An exposed protein surface that mixes hydrocarbon with charge poses a double problem: a binder must cover the nonpolar groups while replacing the water it strips from the polar ones. The site considered here, on an RNA methyltransferase from Thermodesulfobacteriota, is such a surface, with aliphatic, aromatic and charged side chains spread over helices and loops. The binder has 64 residues and approaches it with two helices and their connecting loop.

Target sequence: MTKRAEIYLALVHYPVLNRQGDKICSAITNLDIHDIARTCTTFGVEGFFIVTPSQEQKALAQRVMKHWLTGAGGRFNPDRKRAFEQVTIVDSVAEAIELIGHPRDQIGMFATSARKIDECISWERFEKIVYKPEFECILLLFGTASGLHEECLHECDGVICPIYGPTDYNHLSVRSAVAITLDRITGIRRQ

Starting binder sequence: NEELARLEAMMEALSSFILDFLRQLAQNPDIDVNSPDYKEYIKDIDDFADELLRVLREYVRARQ

Computed backbone of the complex, before any changes:
């Protein structure tokens, strides 16, 4: 009997890279929050963390969530309310880990990257990691802007190899990267 | 400049959320404009718009 790890997802706004390679804190956007929340709900992700140390951005996102969770927005759109119910805004990846509540050695941290990494984990091997009983849960890290800063990657248990298509175009949005990743590891090819 | 980048990020975020709120409202054919829920929805948009204007004014001053 194969047991699947619980899956948590973090959308990281800091530390990430801009196009010049500088460490930045990127802005929270509605497209990222809402589309990723809906995708997480569809694929049974246990929790979706939005990571930013910016108290100003955090307060803004919490006001948006209040509109959809307890305000008129959610009463007009119950499906959006449901998608936002699994969203938590945290200051850091460390806070997300704390809120998950498993012992650290039972949380597998894995990052994604559009950039080629010499020692990346193949998608076939990553699927096996998700379905093996070694971790109680997996925390997936996705970087906004031009990707996760190196310090985030160094704290992970591994980095998943890039999502490649048949061409050399490699500029998936983070929303698309999340959807493809979740489908690869939790998707059901029944039909 | 870190201050200008912070303000630009805030303007980008606020604009994104206001636009989404407006689109969802415009696409809802069942809205009763006299309802308390409609008034609350509009107030949320107004509050975000007021904040966007405040951030914009701060940005313009910081550029000087």
């Amino acid at each position: 009997m194969t047991k699947r790890a619980e899956i948590y997802l973090a959308l990281v706004h800091y530390p990430v890279l801009n196009r010049q390679g500088d460490k930045i804190c990127s802005a929270i956007t509605n497209l990222d929050i809402h589309d990723i929340a809906r995708t997480c709900t569809t694929f049974g992700v246990e929790g979706f963390f939005i990571v930013t140390p910016s108290q100003e951005q955090k307060a803004l996102a919490q006001r948006v969530m209040k509109h959809w969770l307890t305000g008129a927005g959610g009463r007009f759109n119950p499906d959006r309310k449901r998608a936002f119910e699994q969203v938590t805004i945290v200051d850091s990846v460390a806070e997300a880990i704390e809120l998950i509540g498993h012992p650290r050695d039972q949380i597998g941290m894995f990052a994604t990257s559009a950039r080629k990494i010499d020692e990346c984990i193949s998608w076939e091997r990553f699927e096996k990691i998700v379905y093996k009983p070694e971790f109680e849960c997996i925390l997936l890290l996705f970087g906004t802007a031009s990707g996760l800063h190196e310090e985030c990657l160094h704290e992970c248990d591994g980095v998943i190899c890039p999502i490649y298509g048949p061409t050399d175009y490699n500029h998936l949005s983070v929303r698309s990267a999340v959807a493809i990743t979740l489908d690869r590891i939790t998707g059901i090819r029944r039909q | 400049n870190e201050e200008l980048a912070r303000l630009e990020a805030m303007m980008e975020a606020l604009s994104s959320f206001i636009l989404d709120f407006l689109r969802q409202l415009a696409q809802n054919p069942d809205i009763d404009v006299n309802s308390p829920d409609y008034k609350e929805y509009i107030k949320d948009i107004d509050d975000f718009a007021d904040e966007l204007l405040r951030v914009l004014r701060e940005y313009v001053r910081a550029r000087q």

All structures and effects on binding below come from a model's assessment of the predicted interface, not from measurement. Mutations are always in the binder, and each variant is compared with the working design, the best one so far.

The variant L14Y + F21H scores far below the starting design. Both positions lie in helix 1, where L14 rests against target L60 and F21 against target V64, H67 and W68. The model cannot place the variant with confidence, so there are no new contacts to read, although adding polar groups at two largely nonpolar contacts is a plausible cause.

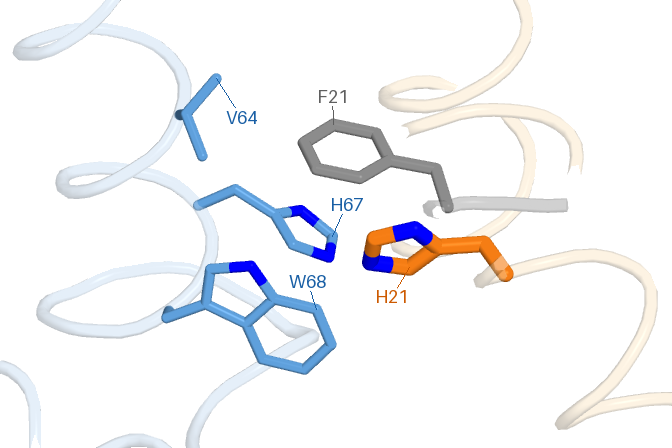
F21H beside target V64, H67 and W68, with the old side chain gray, the new one orange and the target's residues blue. Only one of the repeated predictions is pictured each time, with dashes for its possible hydrogen bonds; the discussion ignores those that don't recur across predictions.

Q24G + N28Q is also far inferior by the score. Q24, in helix 1, lies against target W68 and R80 and hydrogen-bonds to target N77, while the binder's loop residue N28 only grazes target F76. Again no reliable complex emerges. Glycine removes the side chain that made those helix 1 contacts and may also loosen the helix.

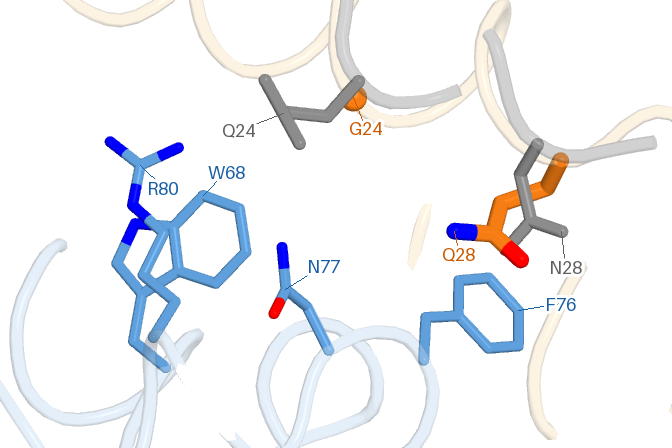
Q24G and N28Q with target W68, F76, N77 and R80.

F17L + I31V is expected to be a weaker binder. From helix 1, the F17 ring reaches target I28, T29, N30, I33, L60 and V64, whereas leucine retains only N30, L60 and V64. In the loop, valine gives up the contact that I31 made with target F76. Both smaller side chains cover less surface, and either may contribute.

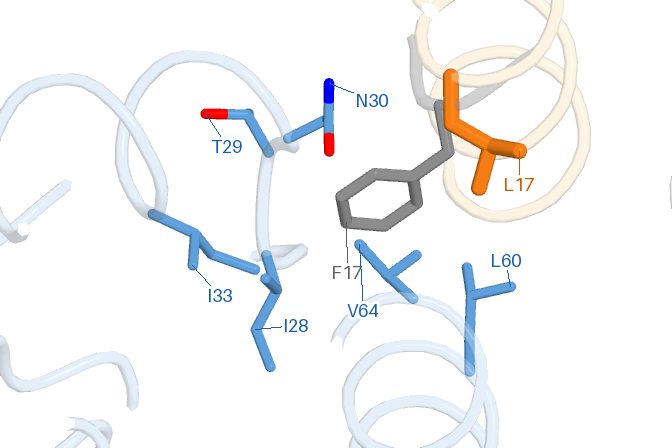
F17L with target I28, T29, N30, I33, L60 and V64.

A13S + E51D scores far above the starting design. In helix 1, A13 hardly meets the target, but serine hydrogen-bonds to the backbone of target I28 and to target Q57. In helix 2, the shorter D51 preserves the salt bridge to target R63. A small hydroxyl satisfying two polar partners is the likelier source of the gain, though neither mutation is tested alone. Both enter the working design.

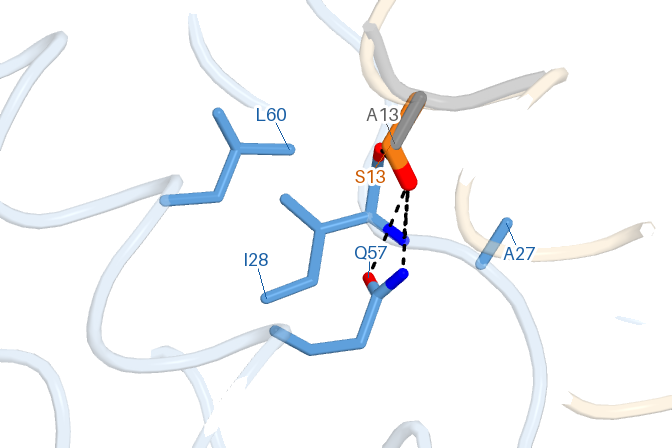
A13S with target A27, I28, Q57 and L60.

F17Y + D37W scores about level with the working design. Tyrosine stays against target N30, L60 and V64 and hydrogen-bonds to the backbone of target I28, but covers fewer residues than phenylalanine. In helix 2, W37 exchanges a salt bridge with target R75 for contact with target A72, still touching F76. Gains and losses may cancel, and neither mutation is kept.

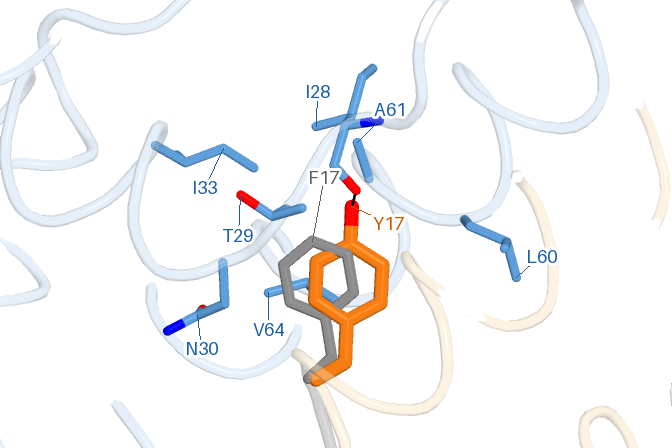
F17Y with target I28, T29, N30, I33, L60, A61 and V64.

F21L + D44A is expected to be a much weaker binder. Leucine still meets target H67 and W68, but has no flat ring to lay against them. Alanine in helix 2 removes the hydrogen bond from D44 to target H67 and scarcely reaches that residue. The histidine thus appears to lose a polar partner and an aromatic neighbor together.

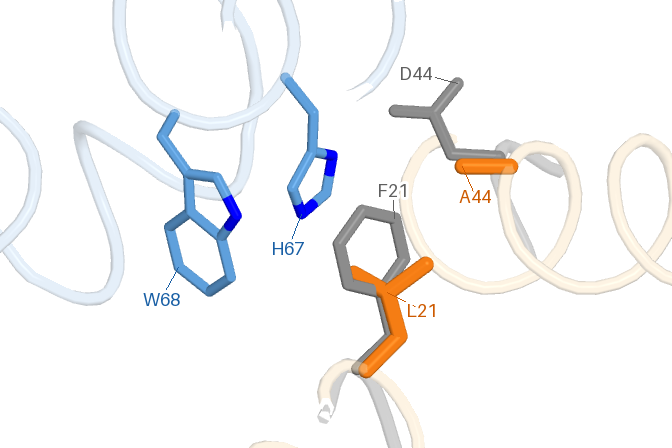
F21L and D44A with target H67 and W68.

Y41W + D47S is superior by the score. In helix 2, tryptophan keeps the tyrosine's contacts with target H67, A72, G73 and F76 and extends to W68, suggesting that this aromatic patch has room for a larger ring. Nearby, serine hydrogen-bonds to target R63, which D47 only brushed. The pair is carried forward, despite losing the Q24 bond to target N77 and the I31 contact with target F76.

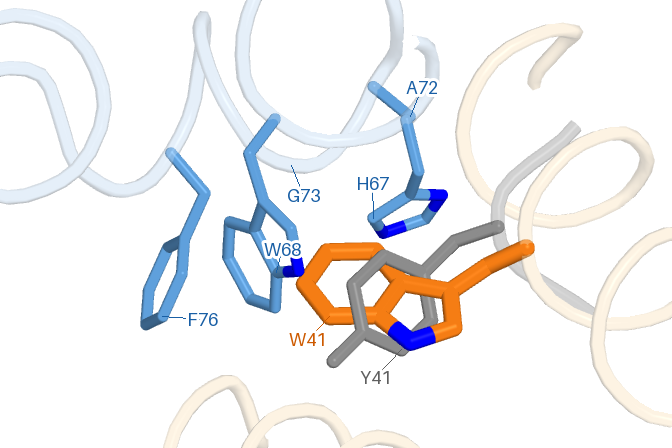
Y41W with target H67, W68, A72, G73 and F76.

A9L + E40D falls far below this new working design in score. Leucine in helix 1 adds target C25 and S26 to the alanine's contact with A27. In helix 2, E40 lay against target G71 and A72, hydrogen-bonded to the A72 backbone and formed a salt bridge with target R75; aspartate sustains none of these. The charge is unchanged, so the missing methylene probably leaves the carboxylate short of its partners.

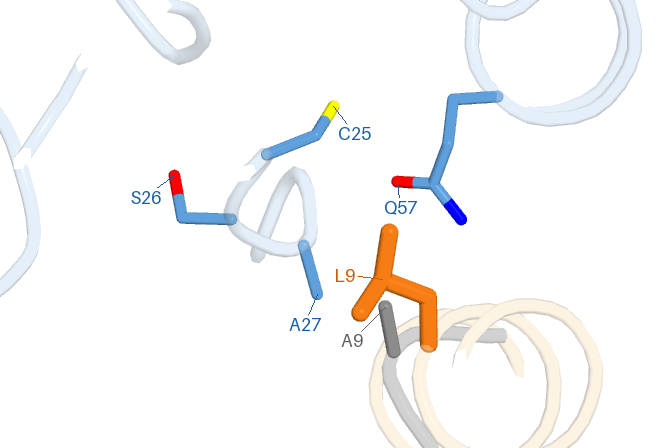
A9L with target C25, S26, A27 and Q57.

D20E + F21L is inferior by the score. In helix 1, the longer glutamate preserves the salt bridge with target R80 but loses the aspartate's hydrogen bond to target N30. L21 touches target H67 and W68 but no longer V64. Either loss could account for the decline.

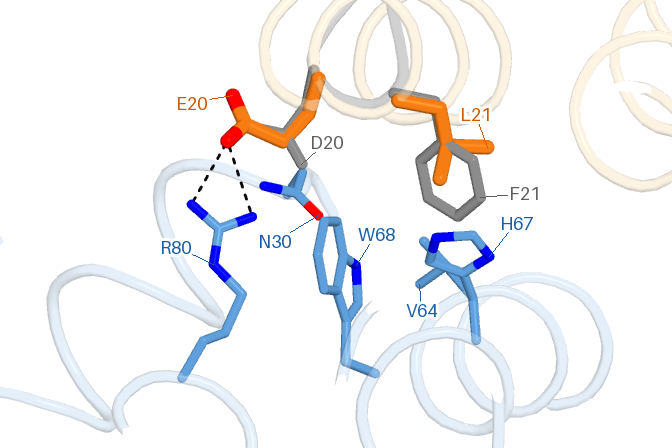
D20E and F21L with target N30, V64, H67, W68 and R80.

A9L + F17H leaves the score essentially unchanged and is not adopted. L9 again spreads over target C25, S26 and A27. Histidine touches only target N30 and V64, yet hydrogen-bonds to N30, while binder D20 trades its bonds to target N30 and R80 for one to H34. Because A9L is tolerated here, E40D looks the more likely culprit in their earlier pairing.

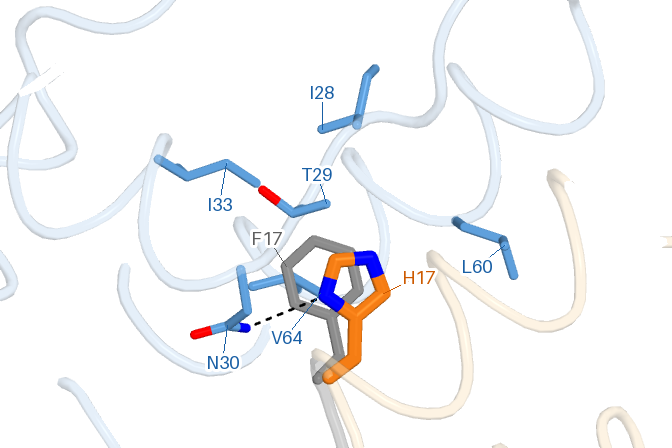
F17H with target I28, T29, N30, I33, L60 and V64.

With E12K + Q24K, a much weaker binder is expected. In helix 1, K12 touches target A27 and T29 just as glutamate did. K24 stays against target W68, but brings a positive charge close to target R80. Repulsion is a reasonable explanation, although several other helix 1 contacts also disappear and the charge reversal at position 12 may share the blame.

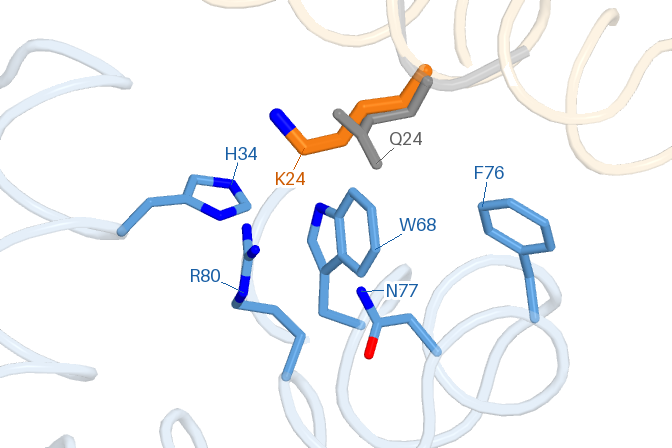
Q24K with target H34, W68, F76, N77 and R80.

L14I + F17I scores far below the working design. I14 still meets target L60, while I17 keeps target N30, L60 and V64 but loses I28, T29 and I33. Binder A9 and E12 lose contacts too. Isoleucine branches next to the backbone, so two of them may alter how helix 1 sits against the target.

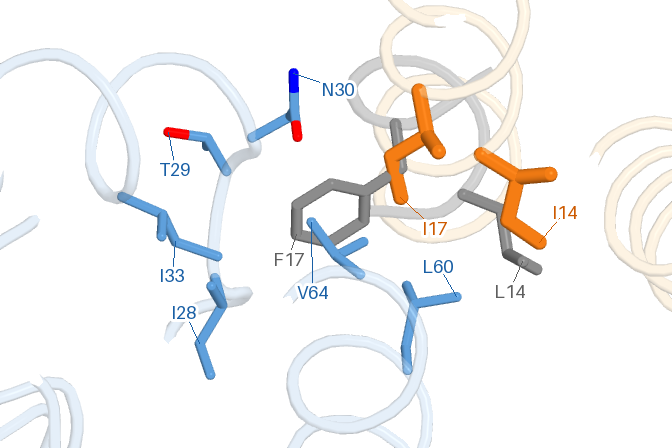
L14I and F17I with target I28, T29, N30, I33, L60 and V64.

E12T + D51Q makes no appreciable difference to the score. Threonine keeps target A27 and releases T29, and glutamine replaces the salt bridge to target R63 with a neutral hydrogen bond. Neither position appears to require a negative charge. The working design stays as it is.

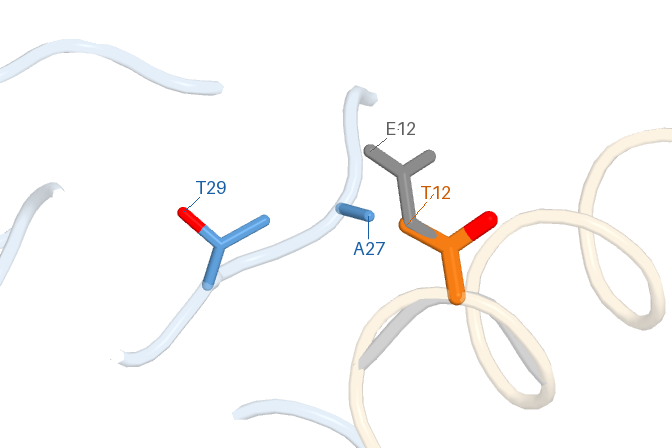
E12T with target A27 and T29.

D20F + E40W is far inferior by the score. Phenylalanine lies against target N30, H34 and W68, but cannot reproduce the aspartate's hydrogen bond to N30 or its salt bridge to R80. W40 finds no stable contact. Added hydrophobic bulk seems a poor exchange for two carboxylates that each paired with a target arginine.

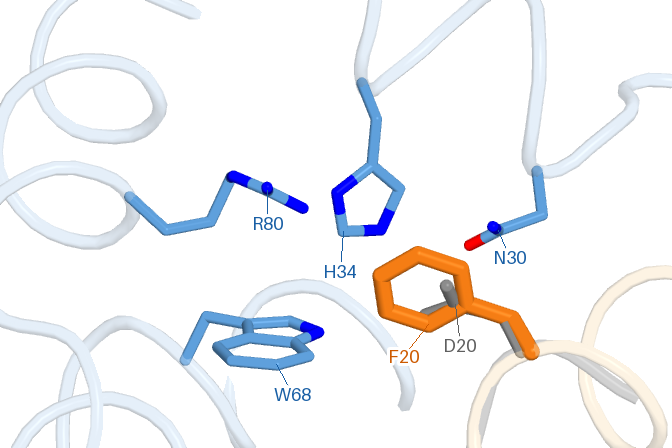
D20F with target N30, H34, W68 and R80.

L22T + F48L scores above the working design and replaces it. Position 22, in helix 1, has no persistent target contact before or after. In helix 2, F48 lay against target L60, R63 and V64, which leucine touches only lightly. The contacts do not explain the improvement.

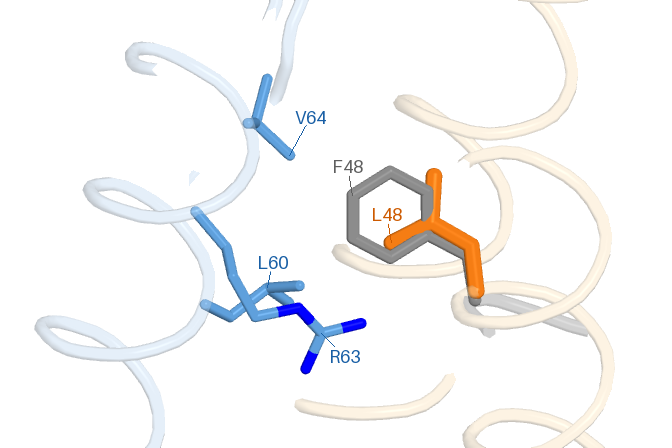
F48L with target L60, R63 and V64.

F21S + D51Q is expected to bind more weakly. Serine abandons target V64 and W68 and only skims H67, while Q51 again hydrogen-bonds to target R63 in place of the salt bridge. Since D51Q was tolerated earlier, the missing ring is the more probable cause.

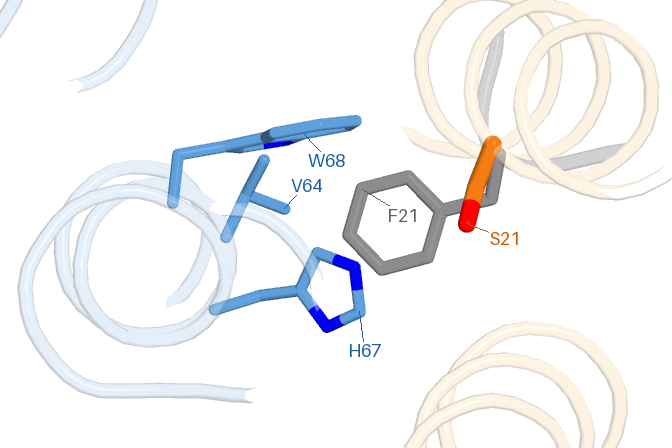
F21S with target V64, H67 and W68.

F21L + N28D scores below the working design. In the binder's loop, aspartate touches target F76 as asparagine did. Leucine holds target H67 and W68 but loses V64. Every variant replacing F21 so far has declined, which argues for phenylalanine here, although each carried a second mutation.

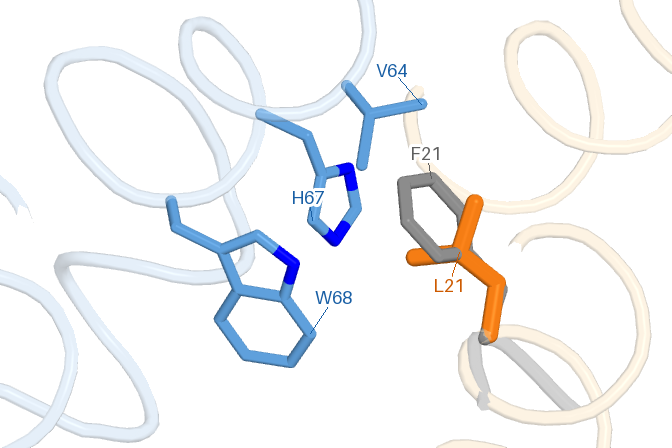
F21L with target V64, H67 and W68.

M10Q + L48F is inferior by the score. In helix 1, methionine lay against target E56 and Q57; glutamine hydrogen-bonds to both, but the backbone bond from binder A9 to target Q57 is lost. The restored F48 contacts target R63 and V64. Exposed hydrogen bonds may not repay the loss of water, or leucine may simply suit position 48 better; this pair cannot separate the two.

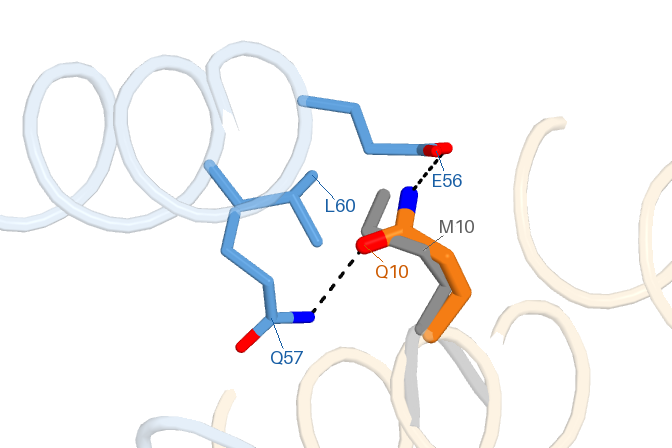
M10Q with target E56, Q57 and L60.

The best design overall therefore carries A13S + L22T + Y41W + D47S + F48L + E51D. It scores far above the starting design, and its interface is predicted with confidence.

Final binder sequence: NEELARLEAMMESLSSFILDFTRQLAQNPDIDVNSPDYKEWIKDIDSLADDLLRVLREYVRARQ

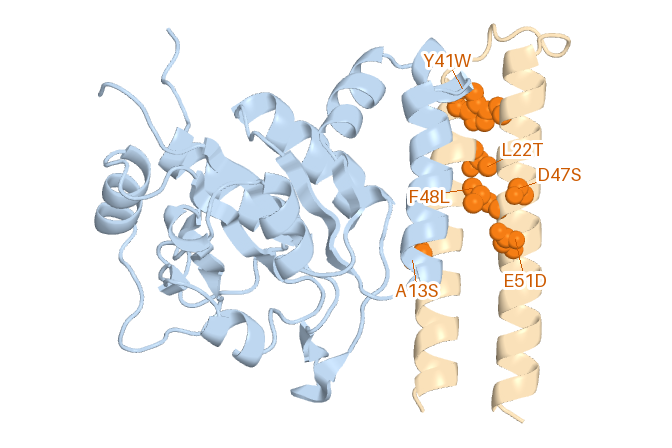
The final complex, with the target pale blue, the binder pale orange and the side chains that differ from the start as orange spheres.

For this target, the predictions favor an aromatic center. Binder position 17 suits a ring spanning the target's I28–N30 loop, L60 and V64: phenylalanine serves, and variants with tyrosine or histidine hold level. Phenylalanine at 21 and tryptophan at 41 cover target H67 and W68, with the tryptophan extending to F76. Leucine is retained at 14 and 48, and methionine at 10.

Around that center, the predictions favor polar side chains of the right length: serine at 13 for the target's I28 backbone and Q57, aspartate at 20 for target N30 and R80, glutamate at 40 for target A72 and R75, and aspartate at 44 for target H67. Position 51 accepts an acid or an amide opposite target R63. The changes to avoid are aliphatic side chains at 17, loss of the ring at 21, glycine or a positive charge at 24, and resizing or replacing the acids at 20 and 40. Because all mutations came in pairs, these preferences at single positions remain inferences.